A histidine on one of the target's helices stands out among the leucines and isoleucines around it, offering a ring that can both pack and form hydrogen bonds. The target is a cellular retinoic acid-binding protein 2-like protein from Enteropneusta, and the binder is a 118-residue nanobody. Every structure and outcome described here comes from computation, with nothing measured in the laboratory.

Target sequence: MKNMTGKWKQCKAENLEVLLKKMGVGKLHREIISKVIPSLEIYQDGDHFIIRTVTKFRDVELNFTVGECFIDTTLSGENRKAVARWEHGGQRLVVTEFDDKDGKQQTQRELASENELLVTLLYRGVTAKRYFTRVKQH

Starting nanobody: EVQLQASGGGLVQPGGSLRLSCAASGIINSILFRSWYRQAPGKQREVVATIVVDGTTYYQDSVEGRFTISRDMAKNTVYLQMNSLKPEDTAVYFCNAFSIGDSYKAYWGQGTQVTVSS

This is the structural model for those sequences.
């Protein structure tokens, strides 16, 4: 089974503006966000994941094992609880985050092919998609 | 724990000045921009000024030329220098940080009251 380990460059995004509008993000801020294209560095060992979202400033890291609840610490010190599960017979990794204010957010990851990763963001009935291609190793 | 701590509000006469501060404590490793918002009684919260991590600044039209957003990167603090204050600037002011990572996240400080009256 091919896994998600690798470096990934975003090549396309769909519906991000609608998602951000649903989250209450104003027009100026949506324009700022649209200019920052993150990449991903993923390490997968079975059900254990380290996912780094790489920006031009600093990396943001998630580290979890599927089925085990984990905490995503925010800048304000608020802890969000999250859990990952497999769907579609192990083809889709689904991370669900919860807090009292916003309800739940969901990020899905699946390989569309050996070198193509689809990331789906879900929030309050709105779906956005980010498409990534695997960066070739030297 | 990590918090956004806003301070510097107060009562001031029209034409006066105030400087607001917003200290971020803890890990700020994915912030894309920081903003000041304000909310007057009975009004919706509105963005007043934004500073992007690359230093670019943006202002609401009604405050441009009077307000200046700035930062001290060593202290993880952003400031709002408010000059030539008017009664319509009366509001609770909030600082905000927005991060981009696995998901989109906004962080808010508690508000600080600014009152402009004679």

Numbering is sequential along each chain and follows no antibody scheme. The histidine is target His29, and all substitutions are in the binder.

## Trial 1: Asn29, Tyr58 and Asp102

The first trial puts serine in place of Asn29, phenylalanine in place of Tyr58 and serine in place of Asp102. In CDR1, Asn29 grazes target Arg58 and Asp59, and in CDR2, Tyr58 rests on target Leu28 and Ile32. In CDR3, Asp102 touches target Leu62, lies near Glu97 and forms a salt bridge with Arg109.

The variant greatly underperforms the starting design in silico. It has no reliable binding pose. Losing the salt bridge is a plausible cause, but the substitutions cannot be separated.

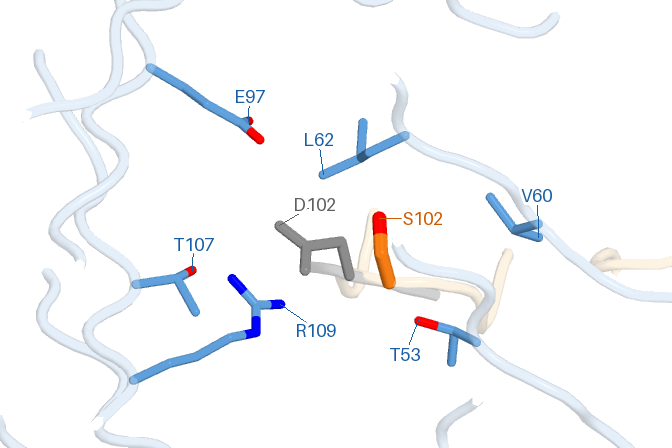
Serine (orange) in place of Asp102 (gray), overlaid on the earlier pose, with target residues including Leu62, Glu97 and Arg109 in blue. The close-ups each come from a single predicted structure, whose polar contacts are dashed; the text follows the consensus of the predictions, so the two can differ.

## Trial 2: Ser35

Aspartate goes in place of Ser35, a CDR1 residue that hydrogen-bonds to target His29.

This is predicted to be strongly deleterious. The nanobody cannot be placed with confidence. Although aspartate can pair with histidine, this position may not accommodate its charge or extra bulk.

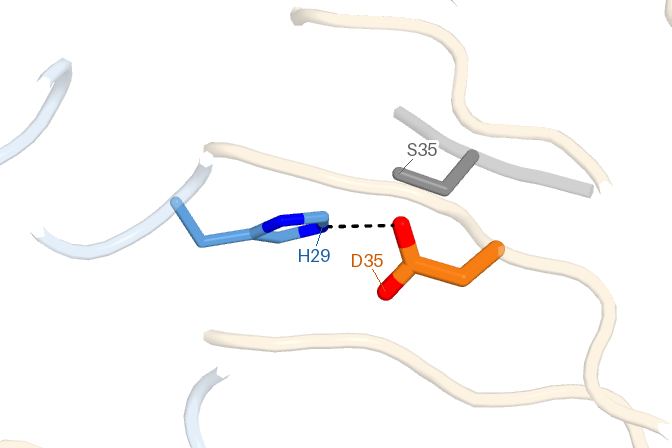
Aspartate in place of Ser35, with target His29.

## Trial 3: Ser30, Ser103 and Lys105

The starting design receives tyrosine in place of Ser30, phenylalanine in place of Ser103 and arginine in place of Lys105. In CDR1, Ser30 touches target Val60. In CDR3, Ser103 brushes target Glu97 and Gln105, while Lys105 forms a salt bridge with target Asp72.

Together they are predicted to stabilize the complex, and all three are carried forward. Tyr30 lies against target Val60, Thr73 and Thr74, and Phe103 against target Asp72, Leu75, Val95, Glu97 and Gln105. Arg105 pairs with target Glu97, though it also approaches the like-charged Arg80. The larger side chains probably fill empty space, but none can be credited alone.

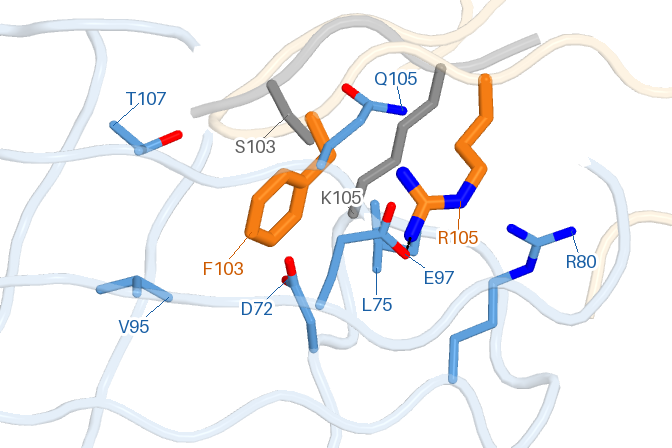
Phenylalanine in place of Ser103 and arginine in place of Lys105, with target Asp72, Arg80, Val95 and Glu97.

## Trial 4: Ser35

Arginine is tried in place of Ser35, the hydrogen-bond partner of target His29.

The variant is expected to be a much weaker binder than the best design so far. No dependable pose emerges. Since both charges fare badly here, the position may need something small and neutral.

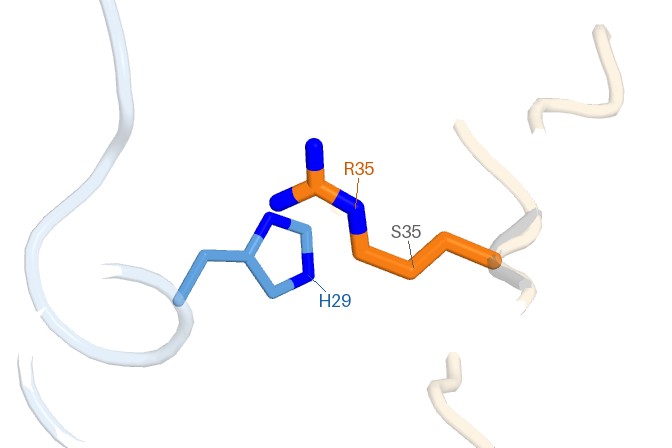
Arginine in place of Ser35, overlaid on the earlier pose beside target His29.

## Trial 5: Asp102

This trial puts glutamate in place of Asp102, which now touches target Leu62, hydrogen-bonds to Thr107 and pairs with Arg109.

The substitution is predicted to be beneficial and joins the best design so far. Glu102 keeps those contacts and adds a backbone hydrogen bond with target Thr74. Its extra methylene may let the loop settle while the carboxylate still reaches the arginine.

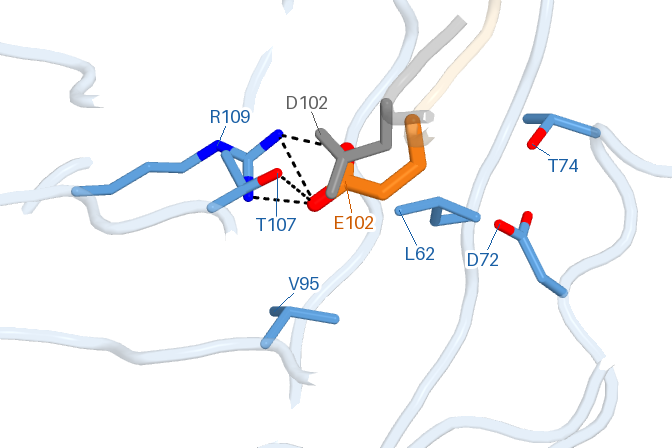
Glutamate in place of Asp102, with target Leu62, Thr74, Thr107 and Arg109.

## Trial 6: Asn29

Serine in place of Asn29 now appears alone. At this stage the asparagine hydrogen-bonds to the backbone of target Thr73.

The change is predicted to be neutral and is not kept. Ser29 makes a backbone hydrogen bond with target Arg58, so one polar contact may simply offset another.

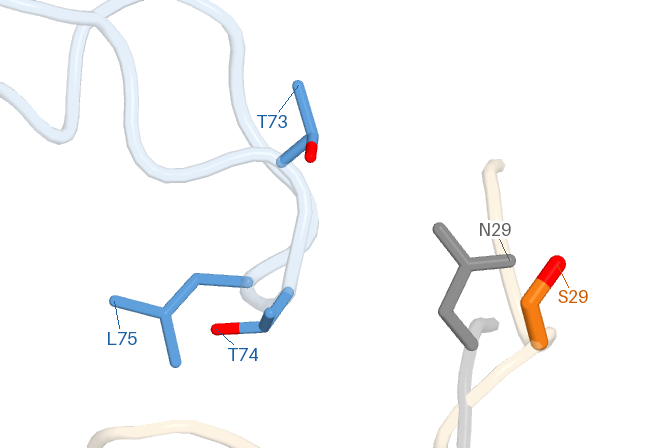
Serine in place of Asn29, with target Thr73, Thr74 and Leu75.

## Trial 7: Phe98

Histidine goes in place of Phe98, a CDR3 residue nestled against target Val25 and Ile33.

In silico, this underperforms the best design so far. His98 only skims target Val25, and contacts shift elsewhere in CDR1 and CDR3. A smaller, polar ring probably suits this hydrophobic patch less well.

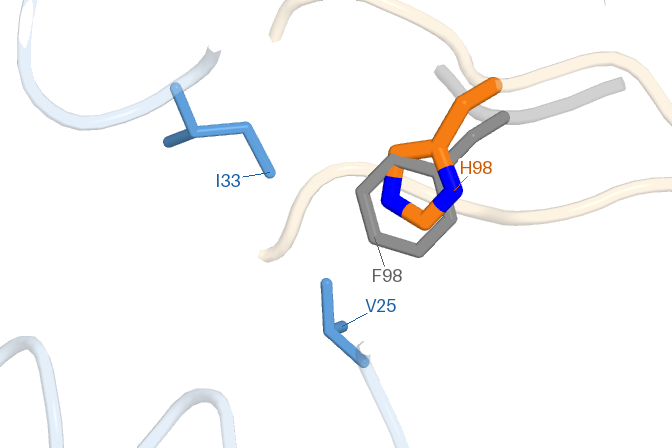
Histidine in place of Phe98, with target Val25 and Ile33.

## Trial 8: Ile27, Ile28 and Gly101

The substitutions are glutamine in place of Ile27, tyrosine in place of Ile28 and glutamate in place of Gly101. In CDR1, Ile27 has a backbone hydrogen bond with target Ser76, and Ile28 has no consistent partner. In CDR3, Gly101 grazes target Thr74.

The set is predicted to destabilize the complex and is dropped. Gln27 just reaches target Leu75, Tyr28 finds no lasting contact, and Glu101 sits near target Asp72. Repulsion between those acids could contribute, as could the lost hydrogen bond.

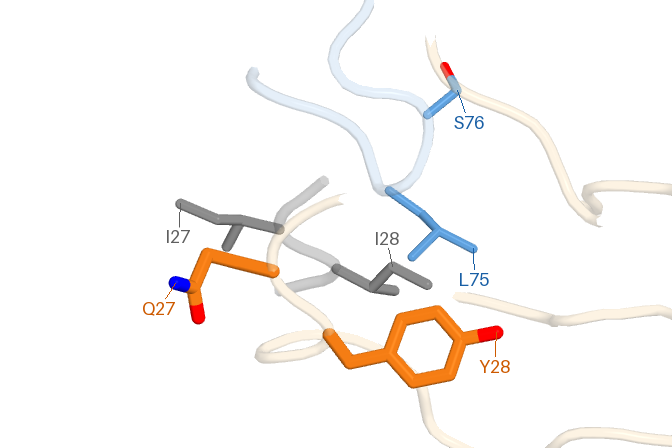
Glutamine in place of Ile27 and tyrosine in place of Ile28, with target Leu75 and Ser76.

## Trial 9: Ser35, Tyr58 and Phe103

Here the binder takes arginine in place of Ser35 and isoleucine in place of both Tyr58 and Phe103. Ser35 bonds to target His29, Tyr58 covers target Leu28 and Ile32, and Phe103 lies across target Val95, Thr96, Glu97, Gln105 and Gln106.

A much weaker binder is expected. Its pose is too uncertain to interpret. Arg35 had a similar effect alone in trial 4, so this says little about either isoleucine.

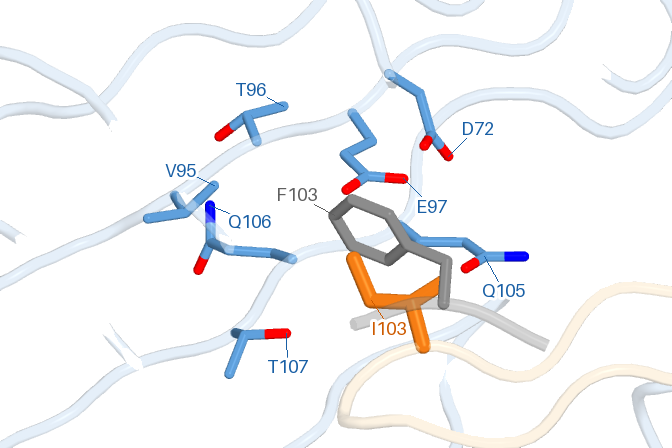
Isoleucine in place of Phe103, with target Val95, Glu97, Gln105 and Gln106.

## Trial 10: Asn29, Phe33 and Phe103

This variant has serine in place of Asn29, tyrosine in place of Phe33 and asparagine in place of Phe103. Asn29 bonds to target Thr73, Phe33 in CDR1 presses on target His29, Ile32 and Ile33, and Phe103 covers the strands around target Glu97.

It underperforms the best design so far by a wide margin in silico. Ser29 bonds to target Arg58 again. Tyr33 hydrogen-bonds to target His29 but leaves Ile32, while Asn103 trades much of the ring's packing for hydrogen bonds to target Glu97 and Thr107. Because Ser29 was neutral alone, suspicion falls on the other two.

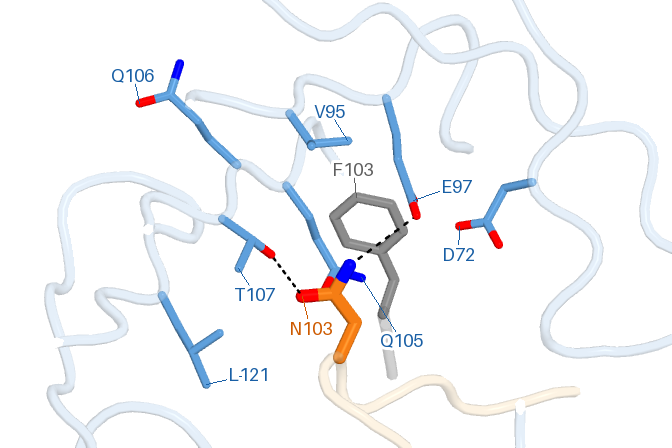
Asparagine in place of Phe103, with target Glu97, Gln105 and Thr107.

## Trial 11: Ser35, Phe98 and Phe103

Lysine goes in place of Ser35, tyrosine in place of Phe98 and serine in place of Phe103. On the target, the old residues meet His29, the Val25 and Ile33 patch, and the strands around Glu97, respectively.

The combination is predicted to destabilize the complex severely. With no trustworthy pose, contacts cannot explain why. Lys35 fits the earlier pattern of large or charged replacements, though the other substitutions may contribute.

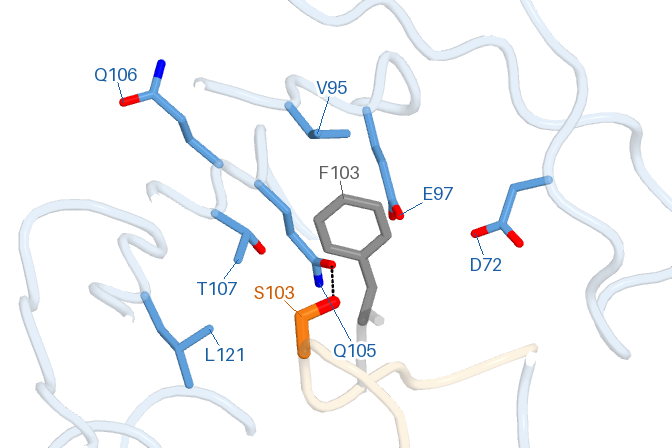
Serine in place of Phe103, with target Val95, Glu97 and Gln105.

## Trial 12: Phe33, Tyr58 and Tyr104

This trial puts asparagine in place of Phe33, leucine in place of Tyr58 and methionine in place of Tyr104. Phe33 and Tyr58 share target Ile32 and its helix. In CDR3, Tyr104 rests on target Leu19, Leu20 and Met23, with a backbone hydrogen bond to Gln105.

These changes are predicted to be deleterious. Asn33 hydrogen-bonds to target His29 but loses both isoleucines, Leu58 retains only target Ile32, and Met104 occupies much the same patch as before. Binder Ser35 and Thr50 lose their bonds to the histidine. Those losses and reduced packing may outweigh new framework contacts with target Gly26 and Leu28.

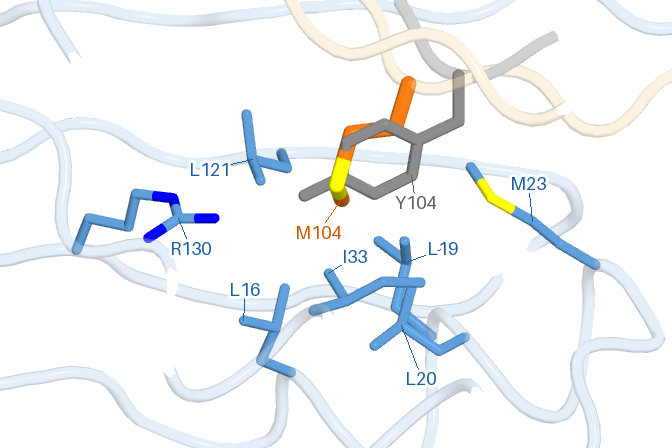
Methionine in place of Tyr104, with target Leu16, Leu19, Leu20 and Met23.

## Trial 13: Asn29, Phe33 and Ala106

The binder receives tryptophan in place of Asn29, aspartate in place of Phe33 and proline in place of Ala106. Asn29 bonds to target Thr73, Phe33 contacts target His29, Ile32 and Ile33, and Ala106 in CDR3 has no regular partner.

This variant outperforms the best design so far in silico and replaces it. Trp29 makes a backbone hydrogen bond with target Arg58, Asp33 hydrogen-bonds to target His29, and Pro106 meets target Met23. Binder Tyr37 gains a bond to the backbone of target Gly26, while binder Ser35 loses its bond to the histidine, so that bond seems dispensable. Aspartate may complement the histidine and proline may stiffen CDR3, but neither effect is isolated.

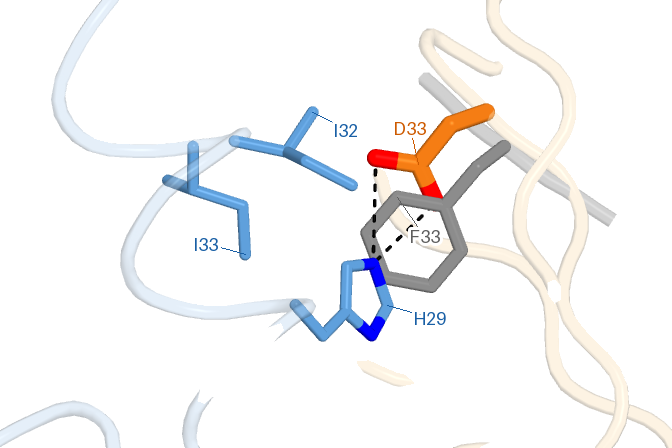
Aspartate in place of Phe33, with target His29, Ile32 and Ile33.

## Trial 14: Phe103

Glutamate is tried in place of Phe103, whose ring now lies on target Glu97, Gln105, Gln106 and Thr107.

The result is expected to be a far weaker binder. Glu103 forms a salt bridge with target Arg80 but sits close to target Asp72 and Glu97. Lost packing and repulsion probably cost more than the ion pair returns.

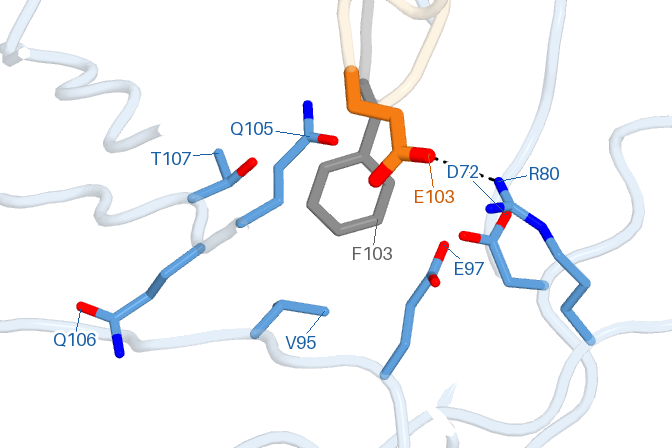
Glutamate in place of Phe103, with target Asp72, Arg80 and Glu97.

## Trial 15: Ile27, Asp33 and Glu102

Arginine goes in place of Ile27, glycine in place of Asp33 and arginine in place of Glu102. Ile27 touches target Ser76, Asp33 bonds to target His29, and Glu102 engages target Leu62, Thr107 and Arg109.

The substitutions are predicted to be highly deleterious. No convincing pose is found. Reversing the charge opposite target Arg109 is a likely cause, although the other changes cannot be excluded.

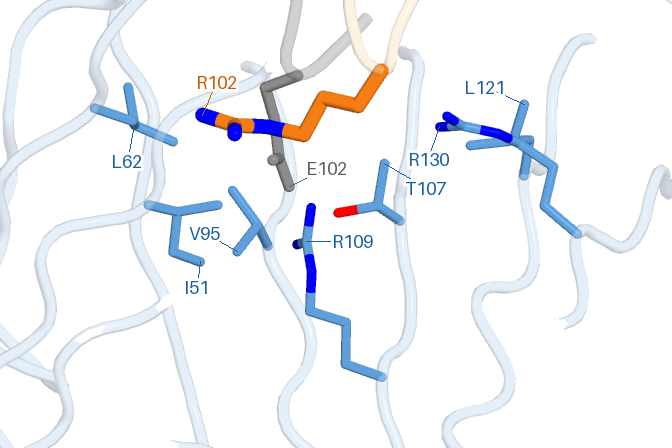
Arginine in place of Glu102, overlaid on the earlier pose, with target Leu62, Thr107, Arg109 and Arg130.

## What the predictions favor

The best design overall comes from trial 13 and is expected to be a much stronger binder than the start. Its new residues are Trp29, Tyr30, Asp33, Glu102, Phe103, Arg105 and Pro106, and its interface is modelled with confidence.

Final nanobody: EVQLQASGGGLVQPGGSLRLSCAASGIIWYILDRSWYRQAPGKQREVVATIVVDGTTYYQDSVEGRFTISRDMAKNTVYLQMNSLKPEDTAVYFCNAFSIGEFYRPYWGQGTQVTVSS

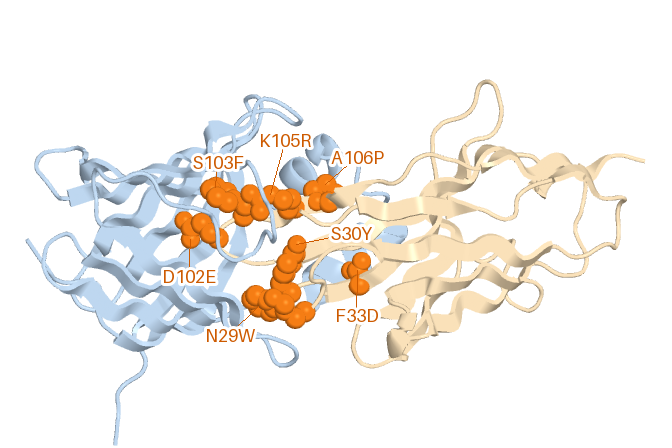
The final complex, with the target pale blue, the binder pale orange and side chains that differ from the start as orange spheres.

CDR3 carries much of the interface. The predictions favor an acid at binder position 102 facing target Arg109, with glutamate ahead of aspartate. They favor phenylalanine at 103 across the target's strands and at 98 against its hydrophobic helical surface, where binder Tyr104 and Pro106 also sit. Binder Arg105, which pairs with target Asp72 and Glu97, is supported only as part of a group, as are Trp29, Tyr30, Asp33 and Pro106.

Around target His29, the favored design offers hydrogen bonds from binder Asp33 and Tyr37 and keeps a small, neutral serine at 35. In the binder, the predictions argue against large or charged residues at 35, histidine at 98 and glutamate at 103, and more tentatively against adding an acid at 101 or removing the one at 102.